# Reshaping a minibinder against the toxin CcdB

A tyrosine stands out on one strand of the bacterial toxin CcdB, offering a binder both an aromatic ring to lean on and a hydroxyl for hydrogen bonding. Beside it lies a largely hydrophobic patch of valine, methionine, proline and alanine, bordered by an arginine.

Target sequence: MEELSRFDVAEYNGVLMVTVESELLPPDPAVVVIPLLPNYPAVRHLNPELEHDGQHLVLATRLIAAVRRAGLRRVGTVADQGDLVTKAVDVLMAGV

Starting minibinder, 64 residues: SILEELREKIEKLIKKIKDPQKKAIAIFKLPAIAGEEEIDGDEEKIEKKYRKLLEFVKEVIKKQ

In silico complex, binder last:
């Protein structure tokens, strides 16, 4: 089982997702993720376009979910674009 | 087990979904991914959830 850090990109069954939990949280079998989708409509601030592995993908922020860590495969990170992810979560949760 | 067989069947069908949003939604609804198998513990309820998801995935594929 691979460790997942904040802003890592995980994969399950061909679907990519970004981990969005603080690294200060205690260990838990679940992790909060947002899917990173191709051909999804970008929405400024809420659904930003991110670059991963040479592809332009959209963070589908309203599809945020808690999923089991087991079974997820770490395939990269978008930490260099973390401000876009944090802003999207802020817009979702606080409207700003 | 029957739950494992259902999960594997659904996962194979999910790979055939073309719409990325519907594919992600289906993955997140899997009882094994949502953690529901550990929380509920009632195999009959879990099996019904798998069978309901199987029908959803079949309908998505049929319409595409």
């Amino acid at each position: 089982m691979e460790e997942l850090s904040r802003f890592d990109v995980a994969e399950y069954n061909g679907v990519l997702m970004v981990t969005v939990e603080s690294e200060l949280l205690p260990p838990d079998p679940a992790v909060v993720v947002i899917p990173l989708l191709p051909n999804y409509p970008a929405v400024r601030h809420l659904n930003p376009e991110l670059e991963h592995d040479g592809q332009h993908l959209v963070l589908a922020t309203r599809l945020i979910a808690a999923v089991r860590r087991a079974g997820l495969r770490r395939v990269g990170t978008v930490a260099d674009q973390g401000d876009l992810v944090t802003k999207a979560v802020d817009v979702l949760m606080a409207g700003v | 087990s029957i739950l494992e067989e259902l999960r594997e069947k659904i996962e194979k069908l999910i790979k055939k979904i073309k719409d990325p949003q519907k594919k992600a939604i289906a993955i997140f609804k899997l009882p094994a991914i949502a953690g529901e198998e550990e929380i509920d513990g009632d195999e009959e309820k879990i099996e019904k959830k798998y069978r309901k998801l199987l029908e959803f995935v079949k309908e998505v594929i049929k319409k595409q």

That tyrosine is the target's Tyr12. The binder meets it with Glu11 from helix 1 and Ile27 and Ile33 from helix 2, and helix 2 also covers the neighboring patch. The binder's Glu38 forms a salt bridge with the target's Arg68.

All structures and outcomes here come from computation, and none has been measured in the laboratory. Each variant is compared with the parent sequence, meaning the best design up to that point.

## 1. Methionine at position 21

With methionine in place of Gln21, early in helix 2, computed binding goes down sharply. The glutamine rests against the target's Tyr40 and Leu63, whereas the variant cannot be placed reliably. Methionine has similar reach but no amide, which may matter in this starting arrangement. The parent sequence stays.

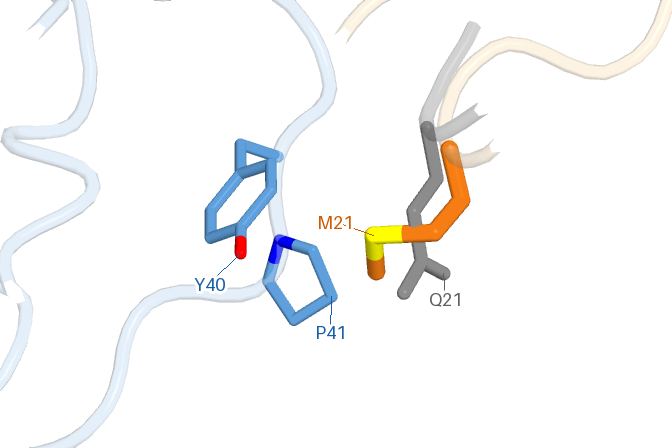
Methionine (orange) in place of Gln21 (gray), with target residues Tyr40 and Pro41 in blue and the old binder laid onto the new pose. The close-ups each come from a single predicted structure, whose polar contacts are dashed; some don't hold up in repeat predictions, and the text doesn't count them.

## 2. Methionine at position 23

Methionine in place of Lys23, in helix 2, is expected to reduce affinity greatly. The lysine touches the target's Val15, seemingly a good partner for methionine, yet no dependable complex emerges. That contact does not explain the loss, and Lys23 is retained.

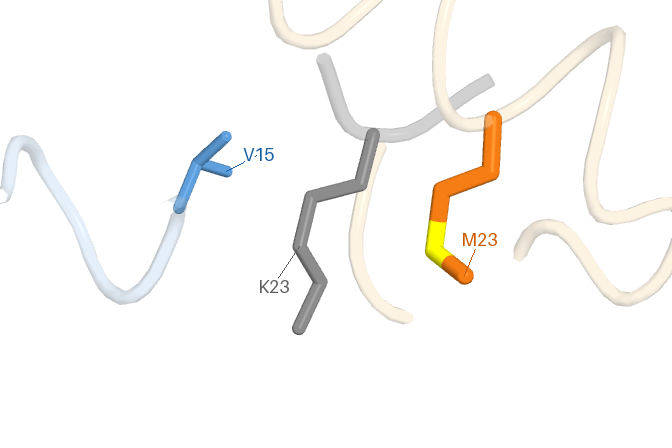
Methionine in place of Lys23, shown with the target's Val15.

## 3. Alanine at position 11

The variant with alanine in place of Glu11, in helix 1, is predicted to bind more weakly. The glutamate lies against the target's Tyr12 and hydrogen bonds to it, with a further backbone hydrogen bond involving the target's Asn13. With alanine, the binder's placement becomes uncertain, suggesting that these polar links help steady the starting pose. Glu11 stays.

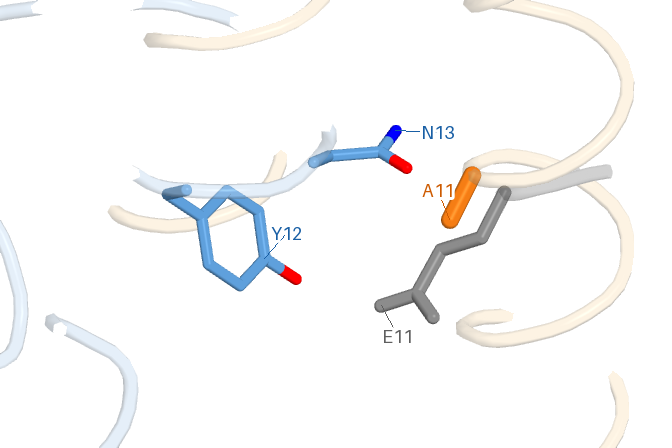
Alanine in place of Glu11, with target residues Tyr12 and Asn13.

## 4. Histidine at position 35 and asparagine at position 63

Histidine in place of Gly35 in helix 2, together with asparagine in place of Lys63 in helix 3, leaves computed binding about the same. The glycine only grazes the target's Arg68, while histidine reaches the target's Ala30, Ala66 and Val67. Binder position 63 makes no lasting contact either way.

The binder also shifts. Its Gln21 hydrogen bonds to the backbone of target Asn39, and its Ala24 and Ile25 meet target Val15 and Leu37, respectively. Meanwhile, its Glu11 loses the hydrogen bonds and its Lys15 leaves target Asn13. Gains and losses may cancel, and the variant is not adopted.

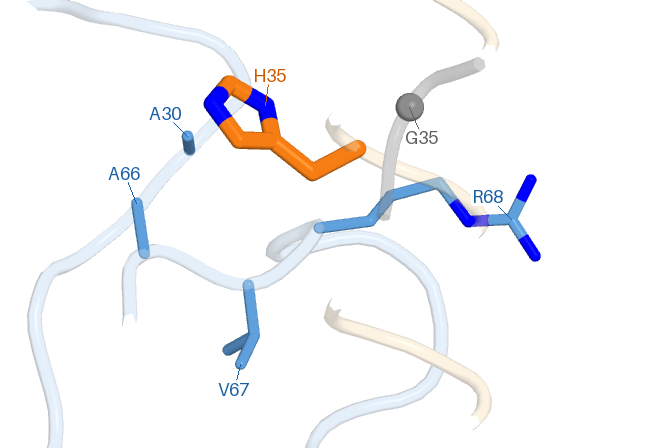
Histidine in place of Gly35, with target residues Ala30, Ala66, Val67 and Arg68.

## 5. Tryptophan at position 24

Tryptophan in place of Ala24, in helix 2, sends computed binding steeply down. The alanine's methyl group sits against the target's Pro35, and the variant has no trustworthy bound position. The helix probably runs too close to the target here to admit an indole ring. The replacement is dropped.

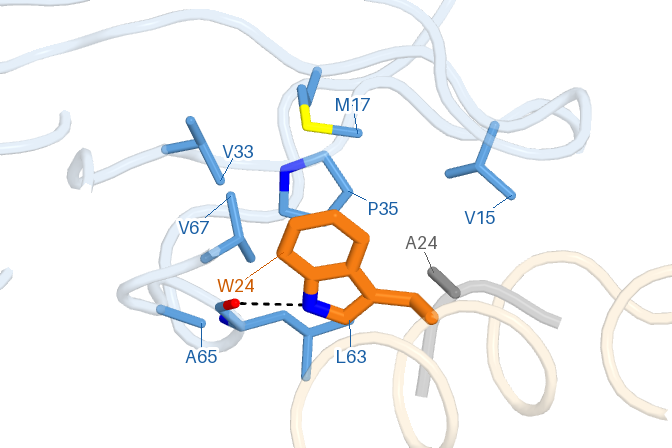
Tryptophan in place of Ala24, with target residues including Val15, Met17 and Pro35.

## 6. Valine at position 20

With valine in place of Pro20, the binder is predicted to bind much more weakly. The proline, at the beginning of helix 2, touches the target's Leu37 and Pro38, but valine leaves the docking unresolved. Proline often suits the first turn of a helix, so the loss may reflect backbone shape as well as contact. Pro20 remains.

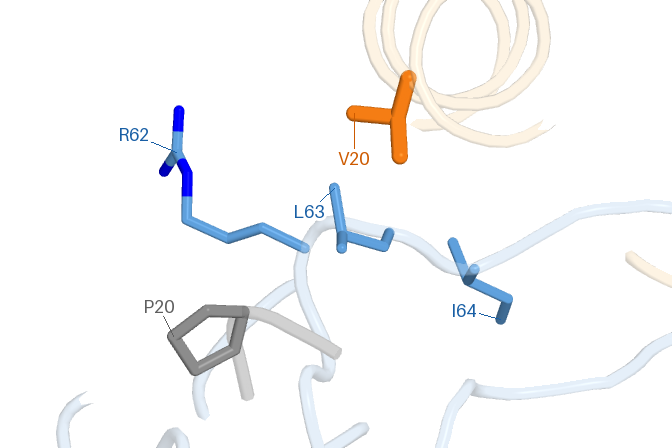
Valine in place of Pro20, with target residues Arg62, Leu63 and Ile64 and the old binder laid onto the new pose.

## 7. Isoleucine at position 28

Isoleucine in place of Phe28, midway along helix 2, is expected to reduce affinity severely. The phenyl ring spreads across the target's Met17, Val33, Pro35, Ala65 and Val67. Isoleucine gives no reliable complex and is discarded. It is also hydrophobic, but its shorter, branched shape probably cannot cover the same surface.

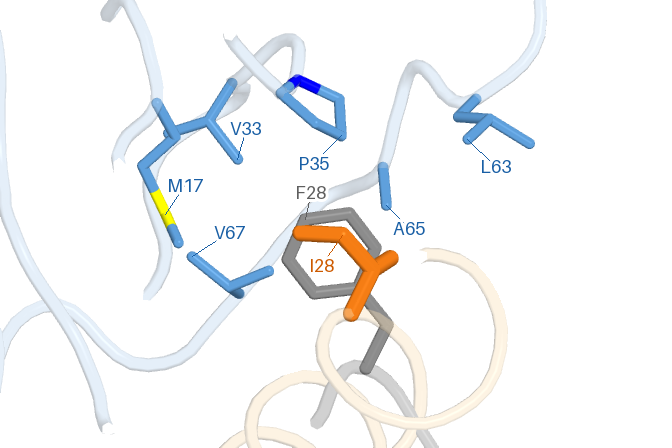
Isoleucine in place of Phe28, with target residues including Met17, Val33, Pro35 and Ala65.

## 8. Phenylalanine at position 35

Phenylalanine in place of Gly35 brings a large drop in computed binding. The glycine hardly reaches the target's Arg68, yet adding this ring leaves the binder without a well-defined placement. Since histidine is tolerated in variant 4, the trouble may be phenylalanine's larger, wholly nonpolar ring. The parent sequence is unchanged.

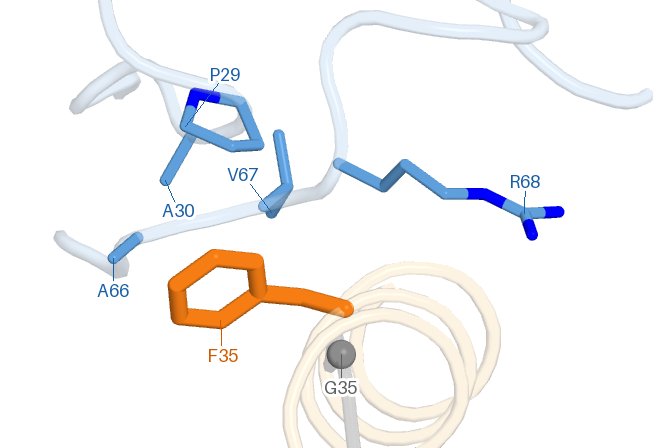
Phenylalanine in place of Gly35, with target residues including Ala30, Ala66 and Arg68.

## 9. Aspartate at position 28

A binder with aspartate in place of Phe28 is predicted to bind far more weakly. The ring that covers the target's Met17, Val33 and their neighbors is gone, and no convincing complex forms. Burying a short carboxylate there would likely cost its hydration with no compensating partner. Phe28 is kept.

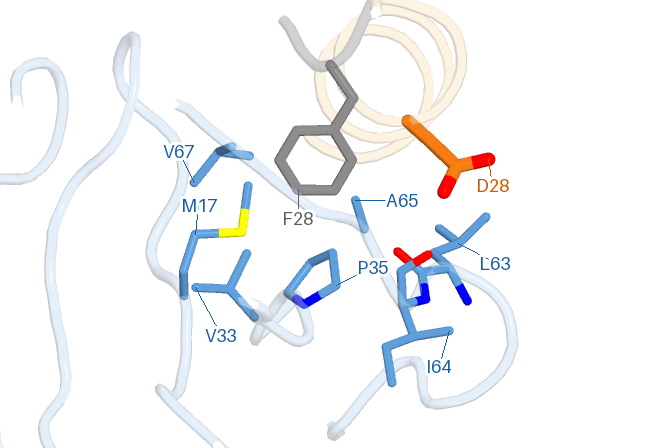
Aspartate in place of Phe28, with target residues including Met17, Val33, Pro35 and Val67.

## 10. Methionine at position 21 and histidine at position 35

Methionine in place of Gln21, combined with histidine in place of Gly35, is expected to enhance affinity. Met21 keeps the glutamine's contact with target Tyr40 but not with target Leu63. His35 settles against the target's Ala30, Ala66, Val67 and Arg68.

The pose shifts, bringing the binder's Ala24, Ile25 and Pro31 against the target's Val15, Leu37 and Tyr12, respectively. In helix 1, Glu11 loses its hydrogen bonds and Lys15 parts from target Asn13.

Neither replacement can take the credit alone: Met21 by itself is strongly unfavorable, and His35 with Asn63 is neutral. Perhaps histidine encourages a pose in which methionine becomes useful. Both enter the parent sequence.

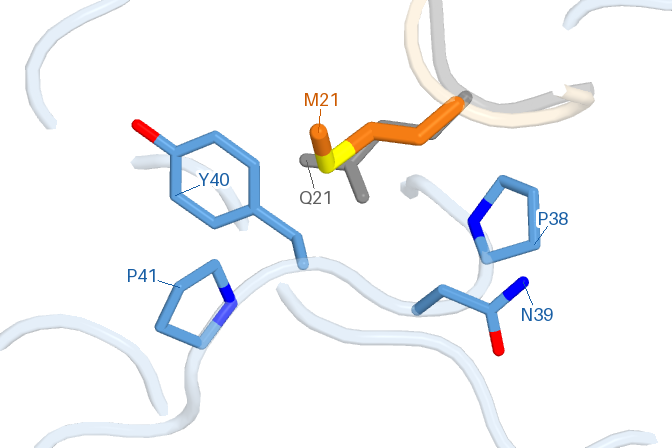
Methionine in place of Gln21, with target residues Pro38, Asn39, Tyr40 and Pro41 and the old binder laid onto the new pose.

## 11. Glycine at position 24

With glycine in place of Ala24, computed binding goes up. The alanine presses against the target's Val15, while glycine only brushes that residue and target Leu37. The binder's Pro20 gains contact with target Pro38. Glycine usually costs helix stability, but here removing a methyl group may let the helix settle more comfortably, consistent with the result for tryptophan. Gly24 is carried forward.

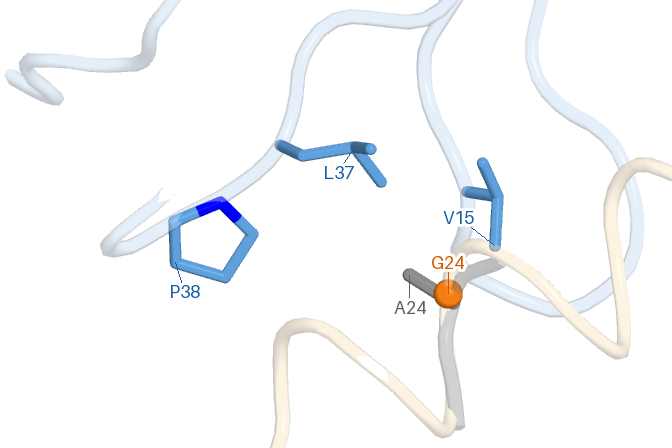
Glycine in place of Ala24, with target residues Val15, Leu37 and Pro38.

## 12. Leucine at position 31

The variant with leucine in place of Pro31, in helix 2, is predicted to bind more tightly. Both residues touch the target's Tyr12 and Val67. Leucine also reaches target Met17, though the hydrogen bond between the proline's backbone and that of target Arg68 disappears.

Elsewhere, the binder's Ile25 gains target Tyr40, while its Pro20, Phe28 and Ala34 lose touch with target Pro38, Val67 and Arg68, respectively. Better filling of the hydrophobic patch, and perhaps a more regular helix, seem to outweigh these losses. Leu31 joins the parent sequence.

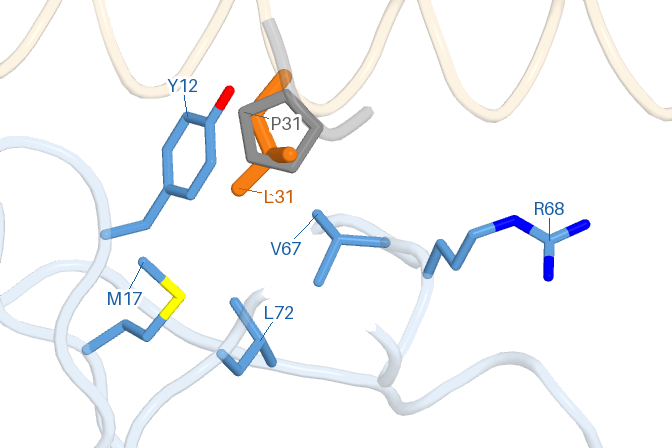
Leucine in place of Pro31, with target residues including Tyr12, Met17 and Val67.

## 13. Tyrosine at position 31

Tyrosine in place of Leu31 makes little difference to predicted affinity. It retains the target's Tyr12 and Val67 as partners and gives up Met17. It also touches the target's Arg68 and Leu72 and hydrogen bonds to the target backbone at Arg68 and Gly71. These additions may merely repay the lost hydrophobic contact, and Leu31 stays.

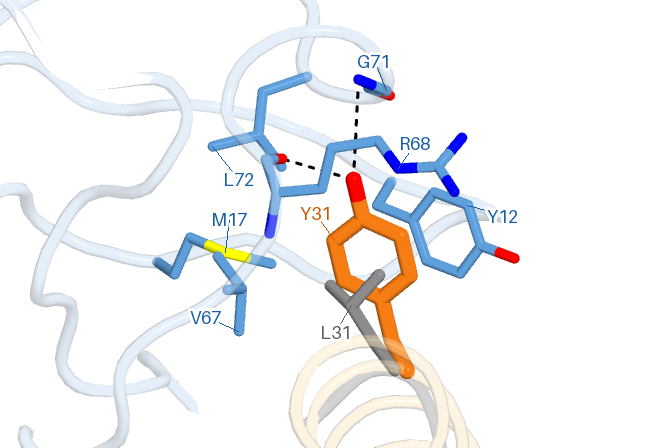
Tyrosine in place of Leu31, with target residues including Tyr12, Arg68, Gly71 and Leu72.

## 14. Arginine at position 28

Arginine in place of Phe28 is expected to reduce affinity. Of the ring's target partners, arginine keeps Pro35 and Ala65 but loses Met17, Val33 and Leu63. The binder's Ile25 leaves target Leu37 and Tyr40, and its Glu38 salt bridge breaks. Although its Glu11 hydrogen bonds to target Tyr12 again, its Arg7 approaches the like charge of target Arg68. The nonpolar patch appears to suit neither sign of charge, and Phe28 remains.

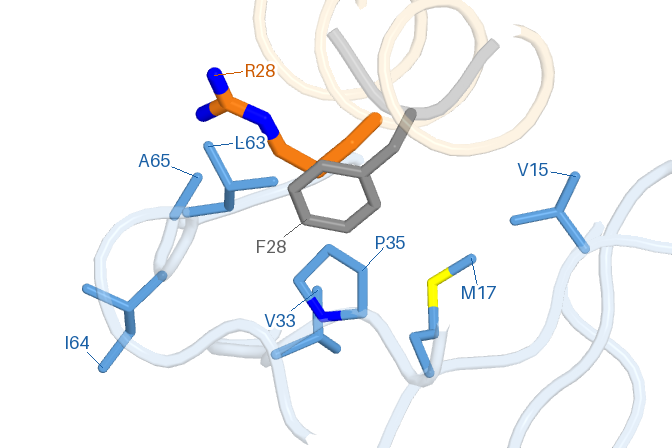
Arginine in place of Phe28, with target residues including Met17, Val33, Pro35 and Ala65.

## 15. Tyrosine at position 21

With tyrosine in place of Met21, computed binding falls a long way. The methionine lies along the target's loop at Asn39 and Tyr40, whereas the variant finds no credible seat. A rigid ring may fit this loop less readily than a slender, flexible chain. Met21 is retained.

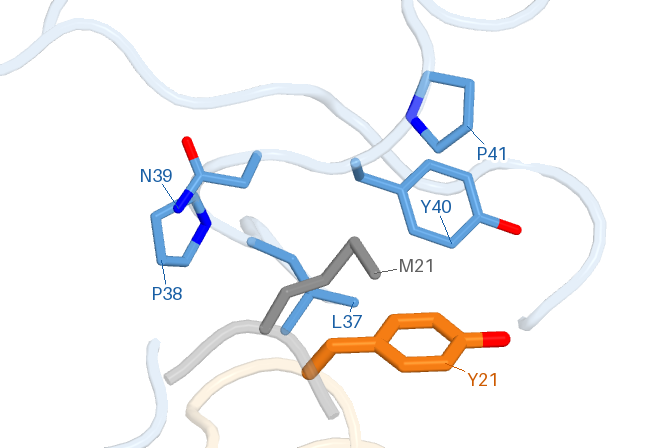
Tyrosine in place of Met21, with target residues Leu37 through Pro41.

## 16. Tryptophan at position 31

Tryptophan in place of Leu31 yields a variant predicted to bind more weakly. On the target, the indole still touches Tyr12 and Val67 and extends to Arg68 and Gly71, but it misses Met17. It may pay the same price as tyrosine at this position without the compensating hydrogen bonds. The parent sequence keeps Leu31.

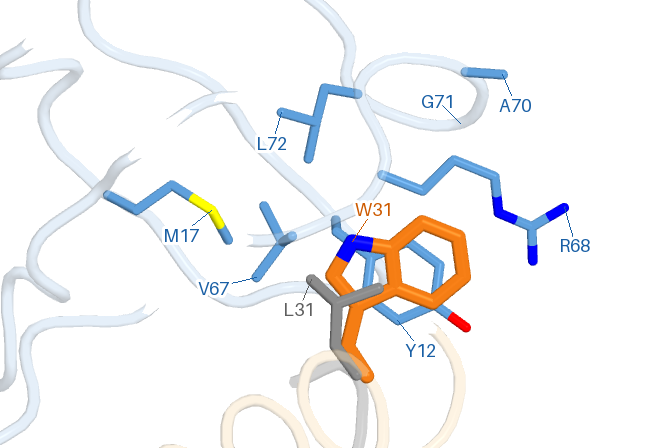
Tryptophan in place of Leu31, with target residues including Tyr12, Val67, Arg68 and Gly71.

## What the predictions favor against CcdB

The best design is variant 12, which differs from the start by Met21, Gly24, Leu31 and His35. It is predicted to bind far more tightly than the starting minibinder, and its interface is modelled with confidence.

Final sequence: SILEELREKIEKLIKKIKDPMKKGIAIFKLLAIAHEEEIDGDEEKIEKKYRKLLEFVKEVIKKQ

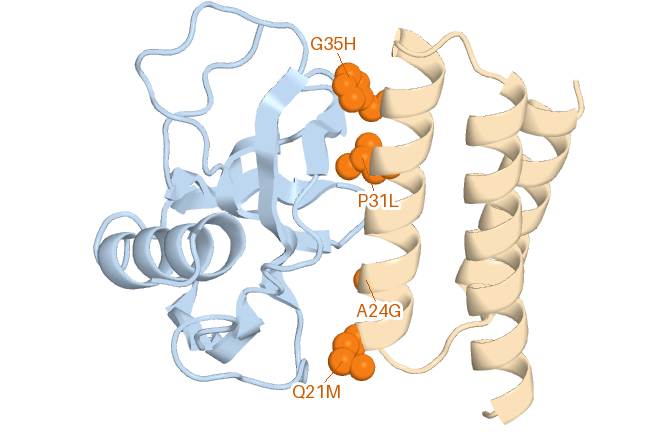
The final complex, with the target pale blue, the binder pale orange and side chains that differ from the start as orange spheres.

The predictions favor an interface carried by helix 2. At its center, they prefer phenylalanine at binder position 28, covering the target's Met17, Val33, Pro35, Leu63 and Ala65. Leucine at 31 spans the target's Tyr12, Met17 and Val67, with tyrosine a roughly equal alternative. The binder's Ile25 and Ile27 extend the hydrophobic face and its Glu38 pairs with target Arg68, although no replacement tests these three.

Toward the ends of the helix, the predictions favor methionine at 21, against target Asn39 and Tyr40, and histidine at 35, against target Ala30, Ala66 and Val67, introduced as a pair. Position 24 does best with glycine. The binder's Pro20 and Lys23 are worth keeping, as is Glu11, at least in the starting pose.

The predictions disfavor charge or a shorter branched chain at 28, bulk at 24, tyrosine at 21, tryptophan at 31 and phenylalanine at 35.